Biochemist: Which surface of the target does the binder cover?

Structural biologist: It covers a leucine-bearing loop, the charged strands on either side of it and a neighbouring helical patch on small ribosomal subunit protein eS24, from a Candidatus Bathyarchaeota archaeon. All structures and outcomes here are predictions, with no measurements behind them.

Biochemist: The target sequence is: MSVLKCQVMNERVNPLLGRREVEFIVHHKNAGTPSRYSIREYFSLNFNVPLEQVYVYSIDTRFGCGISRGIVHIYDTNDVAAKIVPTHIKIRNLKPDERKKYIEEIKRKNFKGKKS

The starting minibinder, 83 residues long, is: GLKLEELFRLVIEFVIENPDEFGEDFVQEAFRLLEEISDRVLDNKYFDADKFISTVRELASEAKDGKEFFLDVMRMLKEILQQ

Predicted structure:
Amino acid sequence: MSVLKCQVMNERVNPLLGRREVEFIVHHKNAGTPSRYSIREYFSLNFNVPLEQVYVYSIDTRFGCGISRGIVHIYDTNDVAAKIVPTHIKIRNLKPDERKKYIEEIKRKNFKGKKS
Amino acid sequence: GLKLEELFRLVIEFVIENPDEFGEDFVQEAFRLLEEISDRVLDNKYFDADKFISTVRELASEAKDGKEFFLDVMRMLKEILQQ
């Protein structure tokens, strides 16, 4: 596998929410769309911030182009990220095995919650 | 500005410090409202920050506890953003 490389297209600092909001593209001609987790690792390394402060909010791929565009948020602190980032975004940004485990647990809780 | 940033910090901190006082729907709504305000401010779209801040100060002087205060603030934000 080639080393993942993301190109920054735009950055916006959001001091109200304590984060940097980054638009990026990644070229992956003839390969599948990179996982959110791999993109998350890329930005953690390249921006030199802890992984817990980096979240991929969206990624969109145009069929036949081999190009994906996305939004990544990079928070100033872990404490802020932990509270502001919506749960569904946190889940999507987990390692695949951790994400699967969490989804199975939520399904189990929802099934039990209907027993009364 | 600095006043609005301080207000955002207070709302976020209150929700962080009281995770079980609010249902998940309320927390999601609160952050959705803050997200929309931040977008308007940062994109130079209309948002009356002076009115928002003055109303929050009035609610703070009238509220009996922090939970009632932040419920009132979130309700007011919803009304302002839906104008």

How do they meet?

Structural biologist: Through the binder's first two helices. Its Leu4, Glu5, Phe8, Ser38 and Val41 surround target Leu16, while its Ile12, Ile16 and Phe31 cover target Lys83 and Ile84. Binder Glu35 forms a salt bridge with target Arg19, and binder Asp39 and Asp43 pair with target Arg12. Each design is compared with the reference, the best one so far, beginning with this sequence.

Biochemist: What happens with Phe8 to Tyr and Asp43 to Thr?

Structural biologist: Predicted affinity is about the same, so the reference stays. In helix 1, Tyr8 keeps an aromatic ring against target Leu16 and Leu17. In helix 2, Thr43 gives up the salt bridge to target Arg12, which suggests that this bridge is dispensable here.

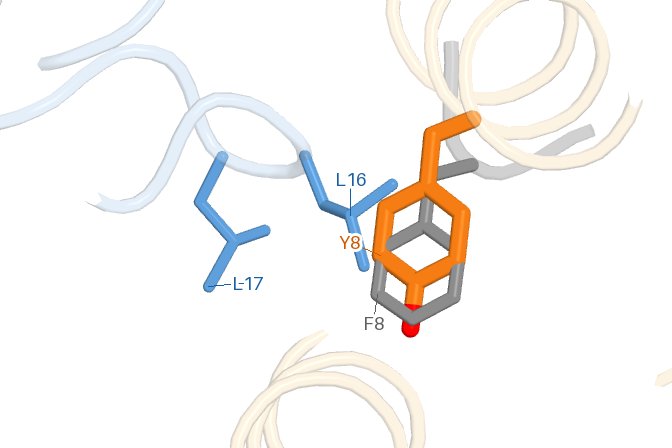
Phe8 to Tyr beside target Leu16 and Leu17, with the old side chain gray, the new one orange and the target's residues blue. Throughout, dashed lines are the polar contacts of just the one model drawn; the text counts only contacts that most of the models share.

Biochemist: And Pro19 to Ser?

Structural biologist: Predicted affinity increases, and this becomes the reference. Pro19 has no lasting target contact, whereas Ser19 hydrogen-bonds to target Lys83, and binder Gln28 gains a hydrogen bond to that lysine's backbone. Proline lacks the amide hydrogen that helices use, so relieving helix 1 of it may matter more than adding the hydroxyl.

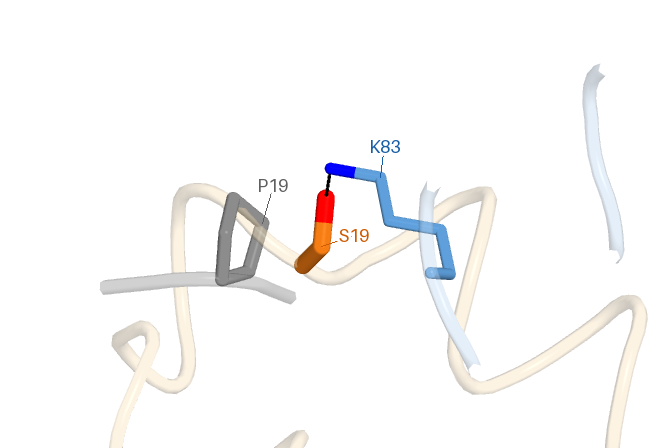
Pro19 to Ser, with target Lys83.

Biochemist: How about Leu4 to Trp with Val41 to Ala?

Structural biologist: That pair decreases predicted affinity and is dropped. Trp4 still lies against target Leu16, but the small Ala41 in helix 2 hardly reaches it. Although binder Leu42 now touches Leu16, both hydrogen bonds to target Lys83 disappear. A poorer fit around Leu16 is plausible, with either mutation responsible.

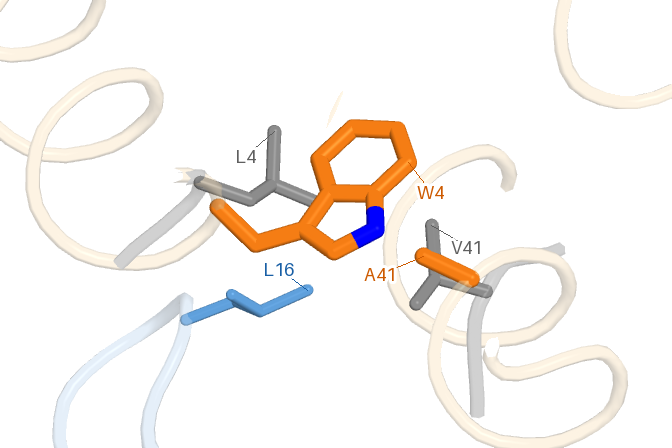
Leu4 to Trp and Val41 to Ala around target Leu16.

Biochemist: What about Glu13 to Arg, Asn44 to Gly, Asp72 to Gly and Leu77 to Met?

Structural biologist: Together they increase predicted affinity, and all four enter the reference. Position 13 is in helix 1, 44 in a loop, and 72 and 77 in helix 4, none steadily touching the target before or after. Elsewhere, binder Ile16 gains contact with target Asp79, and binder Glu35 with target Ile84. The effect looks indirect and cannot be assigned to one mutation.

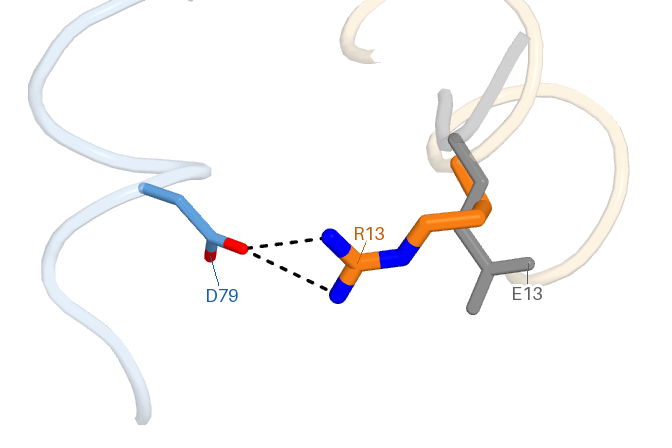
Glu13 to Arg, with target Asp79.

Biochemist: And Arg13 to Ala, Ser19 to Glu, Glu58 to Lys and Met77 to Leu?

Structural biologist: Predicted affinity decreases, so none is kept. Glu19 replaces serine's contacts to target Lys83 with a salt bridge, but binder Ile16 loses target Asp79 and Val80, and binder Glu35 fits less closely against target Arg19. The other mutated positions stay off the interface. A new charge pair evidently need not improve the design as a whole.

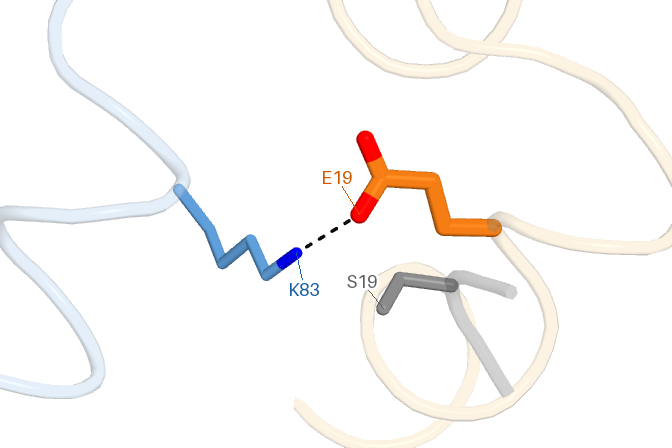
Ser19 to Glu beside target Lys83.

Biochemist: What does Gln82 to Ala do?

Structural biologist: It leaves predicted affinity essentially unchanged, and the reference stands. Neither side chain at this helix 4 position engages the target.

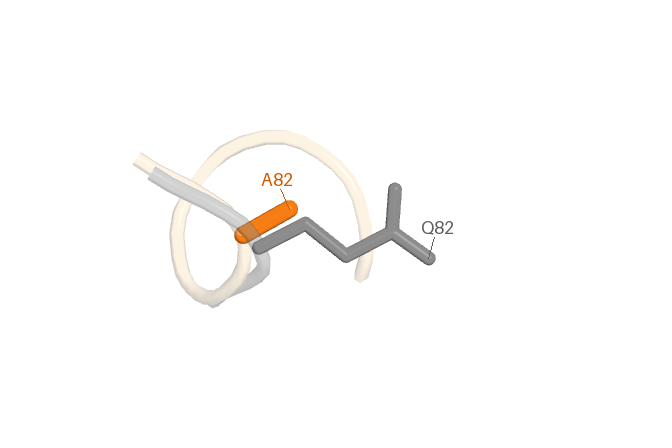
Gln82 to Ala, with no target residue near enough to draw.

Biochemist: And Glu24 to Asp with Asp50 to Ser?

Structural biologist: Predicted affinity holds steady, and neither is adopted. The shorter Asp24 in helix 2 loses glutamate's hydrogen bond to target Thr87, so that bond seems to contribute little. Position 50, in helix 3, has no stable target contact in either form.

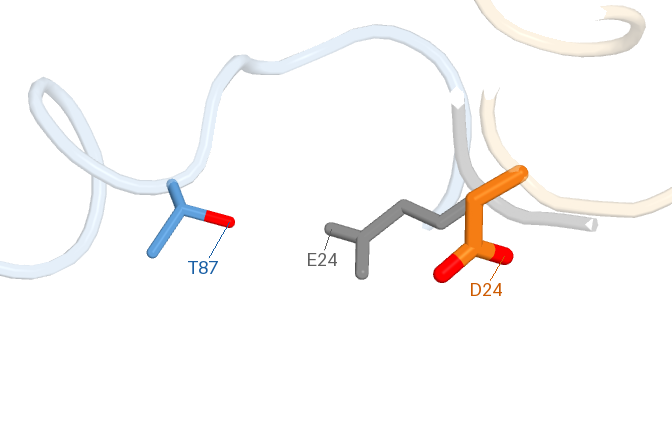
Glu24 to Asp, with target Thr87.

Biochemist: What about Arg40 to Met?

Structural biologist: There is no appreciable change in predicted affinity, so Arg40 stays. Neither residue engages the target, despite sitting in helix 2. Binder Glu24 loses its bond to target Thr87, and packing loosens at target Lys83 and Arg19, apparently at little cost.

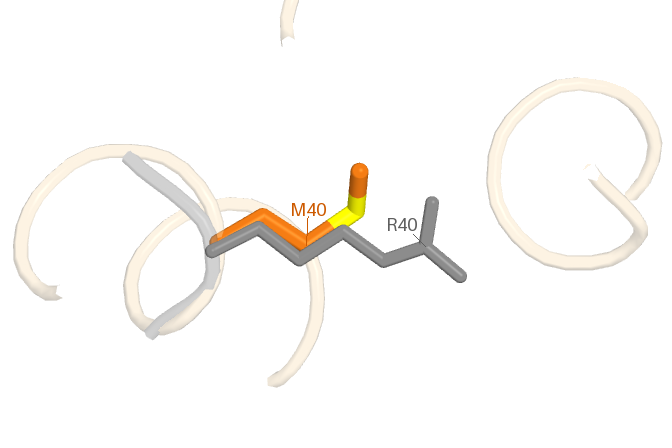
Arg40 to Met, with no target residue close enough to show.

Biochemist: How do Ile12 to Met and Phe31 to Asn fare?

Structural biologist: Predicted affinity decreases sharply, and both are discarded. Met12 keeps contact with target Leu17 and adds Ile84, but Asn31 in helix 2 only grazes target Lys83 and Ile84, which phenylalanine covers. Binder Gln28 and Glu35 lose contacts too. A small polar amide probably cannot replace a ring against those hydrocarbon surfaces, though Met12 may share the blame.

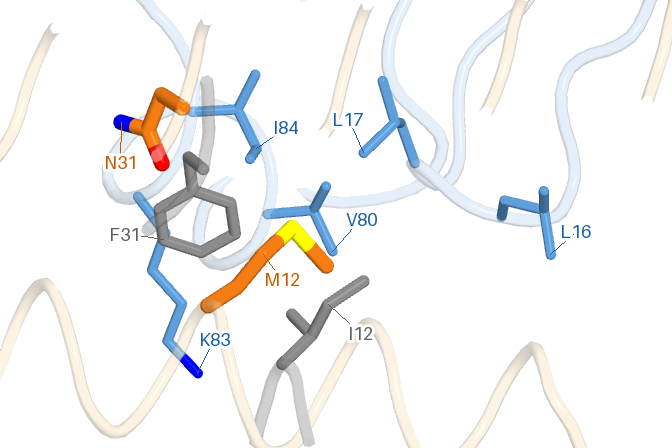
Ile12 to Met and Phe31 to Asn, with target Leu16, Leu17, Val80, Lys83 and Ile84.

Biochemist: And Glu5 to Phe, Phe8 to Ile, Leu34 to Glu and Leu42 to Asn?

Structural biologist: The decrease in predicted affinity is large, and the reference stays. This design cannot be placed reliably on the target, so its contacts are unknown. In the reference, Glu5 and Phe8 cover the target loop from Pro15 to Leu17, Leu34 skims target Leu17, and Leu42 rests on target Arg12 and Asn14. Making two leucines polar while reshaping the loop's partners could disturb the interface or the binder's fold.

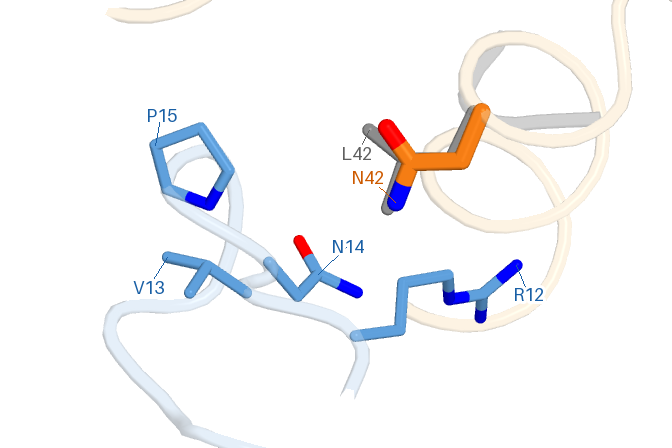
Leu42 to Asn, overlaid on the reference's pose, with target Arg12, Val13, Asn14 and Pro15.

Biochemist: What does Phe31 to Leu do?

Structural biologist: It decreases predicted affinity, so Phe31 remains. Leucine is hydrophobic but scarcely reaches target Lys83 and Ile84. Binder Ile12 switches from target Leu17 to Ile84, and binder Ile16 loses target Asp79 and Val80. This single mutation isolates position 31 and suggests that the ring's size and shape matter.

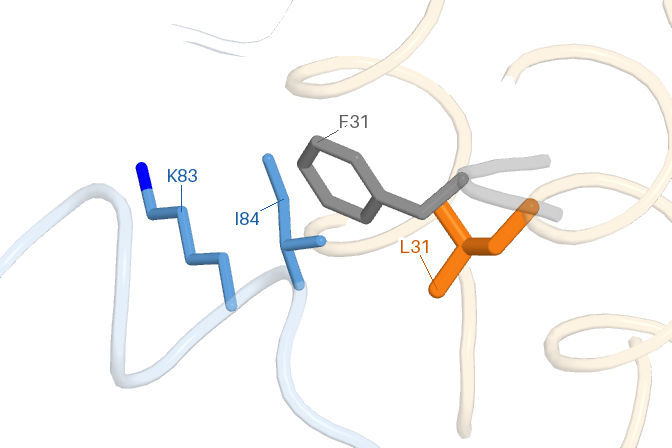
Phe31 to Leu beside target Lys83 and Ile84.

Biochemist: How about Ile12 to Trp, Gln28 to Asp, Phe31 to Tyr and Glu35 to Asp?

Structural biologist: Predicted affinity decreases greatly, and none carries forward. The binder shifts on the target. Trp12 meets target Ile84 instead of Leu17, and Asp28 loses the bond to target Lys83's backbone. Tyr31 leaves Lys83 and Ile84 for target Tyr57 and Pro86, also hydrogen-bonding to target Arg19. Asp35 keeps the Arg19 salt bridge and bonds to Tyr57, but loses glutamate's packing and approaches the like charge of target Glu21. The new bonds apparently cannot repay the lost fit.

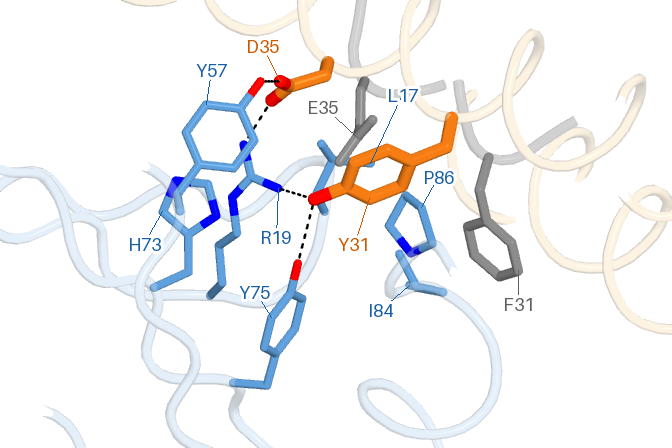
Phe31 to Tyr and Glu35 to Asp among target residues including Leu17, Arg19, Tyr57, Ile84 and Pro86.

Biochemist: And Ser19 to Gly?

Structural biologist: Predicted affinity stays about level, and the reference keeps serine. Glycine loses the contacts with target Lys83, while binder Asp20 gains a salt bridge to it. Either that bridge compensates, or the earlier gain comes mainly from removing proline.

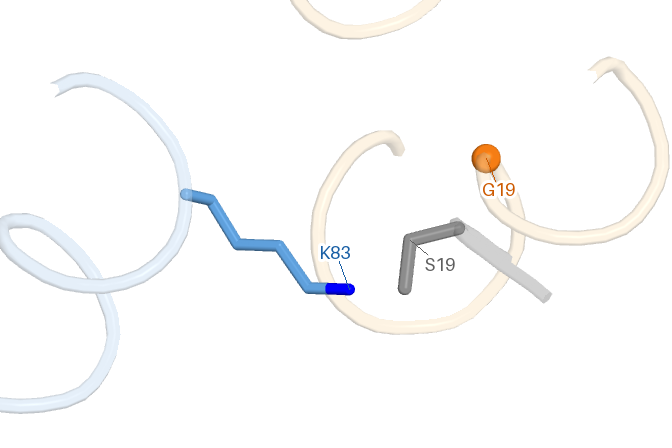
Ser19 to Gly, with target Lys83.

Biochemist: What happens with Glu5 to Asp and Asp43 to Pro?

Structural biologist: A steep decrease in predicted affinity rules the pair out. The shorter Asp5 loses target Pro15 and only brushes Leu16, and Pro43 cannot pair with target Arg12. Binder Leu4, Glu35 and Ser38 also lose packing. Since the Thr43 design tolerates losing that salt bridge, I suspect proline distorting helix 2, the shortened side chain at 5, or both.

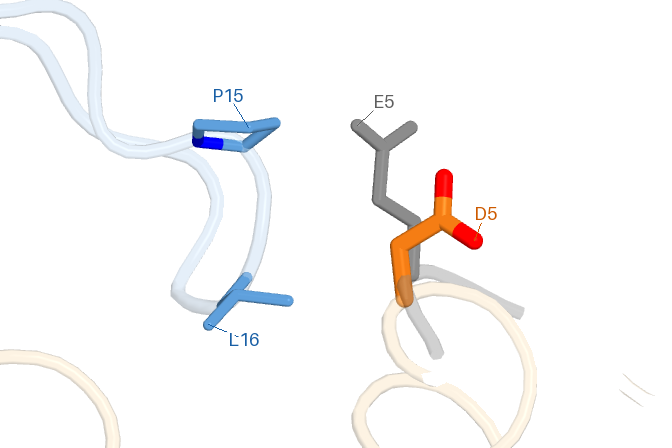
Glu5 to Asp beside target Pro15 and Leu16.

Biochemist: And Glu5 to Phe, Phe8 to Tyr, Ser19 to Thr and Leu34 to Ile?

Structural biologist: Predicted affinity decreases substantially, leaving the reference in place. Phe5 retains target Pro15 and Leu16, but Tyr8 loses target Leu17 and Thr19 loses the hydrogen bond to target Lys83. Ile34, like leucine, hardly meets Leu17. Contacts with target Ile84 and Thr87 also lapse. Other designs tolerate Tyr8 or the loss of that Lys83 bond, so the contacts identify no single cause.

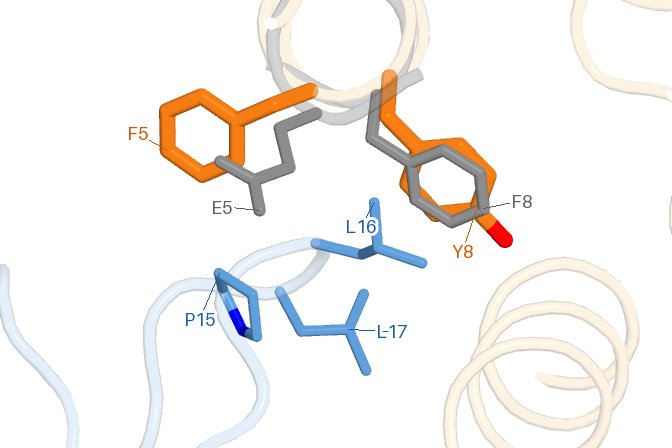
Glu5 to Phe and Phe8 to Tyr, with target Pro15, Leu16 and Leu17.

Biochemist: What about Glu36 to Arg with Lys51 to Arg?

Structural biologist: Predicted affinity increases, making this the reference. Neither position, in helices 2 and 3 respectively, holds a target contact before or after, but binder Arg32 gains a hydrogen bond to the backbone of target Ile84. Reversing the charge one helical turn away might redirect Arg32, although the two mutations are not tested separately.

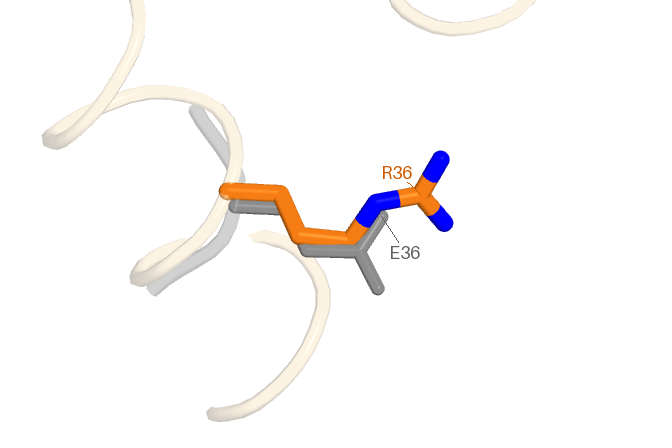
Glu36 to Arg, with no target residue within drawing distance.

Biochemist: And Arg32 to Leu?

Structural biologist: This decreases predicted affinity, so arginine stays. Leucine's side chain cannot hydrogen-bond to target Ile84's backbone, and it also loses contact with target Pro86. Binder Ile16 and Glu35 lose their packing against target Asp79 and Ile84, respectively. Arginine's long, hydrogen-donating side chain seems to secure this edge.

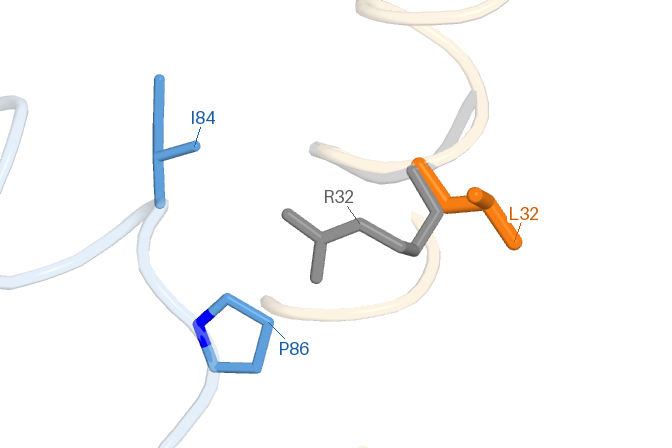
Arg32 to Leu beside target Ile84 and Pro86.

Biochemist: How do Leu2 to Met, Arg13 to Lys, Val15 to Ile and Gln28 to His fare?

Structural biologist: Predicted affinity is much the same, and the reference is retained. The first three positions stay off the target. His28 loses glutamine's bond to target Lys83's backbone, and binder Arg32 loses its bond to target Ile84. That bond alone therefore seems insufficient to explain arginine's value.

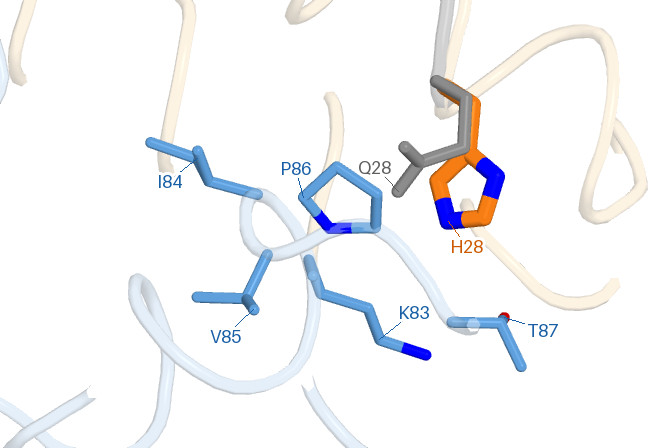
Gln28 to His, with target Lys83, Ile84, Val85, Pro86 and Thr87.

Biochemist: Which design is best overall?

Structural biologist: The one combining Glu13 to Arg, Pro19 to Ser, Glu36 to Arg, Asn44 to Gly, Lys51 to Arg, Asp72 to Gly and Leu77 to Met. Its predicted affinity is far above the starting design's, and its interface is modelled confidently.

Its sequence is: GLKLEELFRLVIRFVIENSDEFGEDFVQEAFRLLERISDRVLDGKYFDADRFISTVRELASEAKDGKEFFLGVMRMMKEILQQ

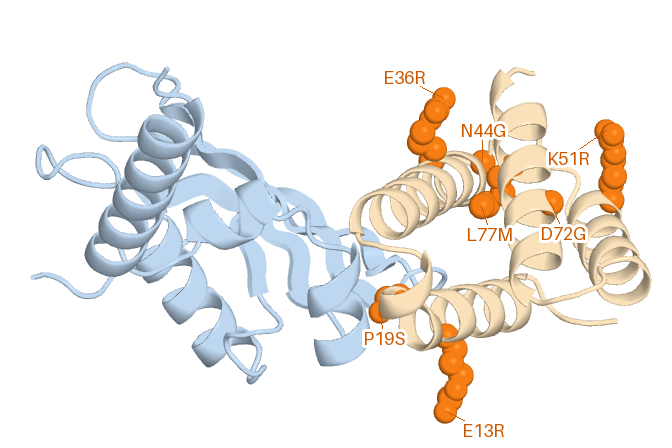
The whole final complex, with the target pale blue, the binder pale orange and side chains that differ from the start as orange spheres.

Biochemist: So what does this target want from a binder?

Structural biologist: The predictions favor close packing over two patches. Around target Pro15, Leu16 and Leu17, they favor aliphatic side chains at binder positions 4, 12 and 41, glutamate's reach at 5 and an aromatic ring at 8, though that evidence comes from combined mutations. Binder Ser38 and Leu42 complete this patch at target Asn14.

At target Lys83 and Ile84, single mutations support binder Phe31 and Arg32 over leucine, and a small residue, serine or glycine, in place of proline at 19. Binder Ile16 adds hydrophobic contact nearby. Binder Glu35 spans both patches while pairing with target Arg19, and binder Asp39 and Asp43 face target Arg12, although Asp43 appears replaceable by threonine.

The predictions disfavor designs that shrink the packing residues or make them polar, add tryptophan at 4 or 12 alongside other interface changes, or put proline in the contacting helices. Individual hydrogen bonds at the rim often seem expendable, and mutations outside the interface can help, so the favored approach is to preserve the central packing and vary its surroundings.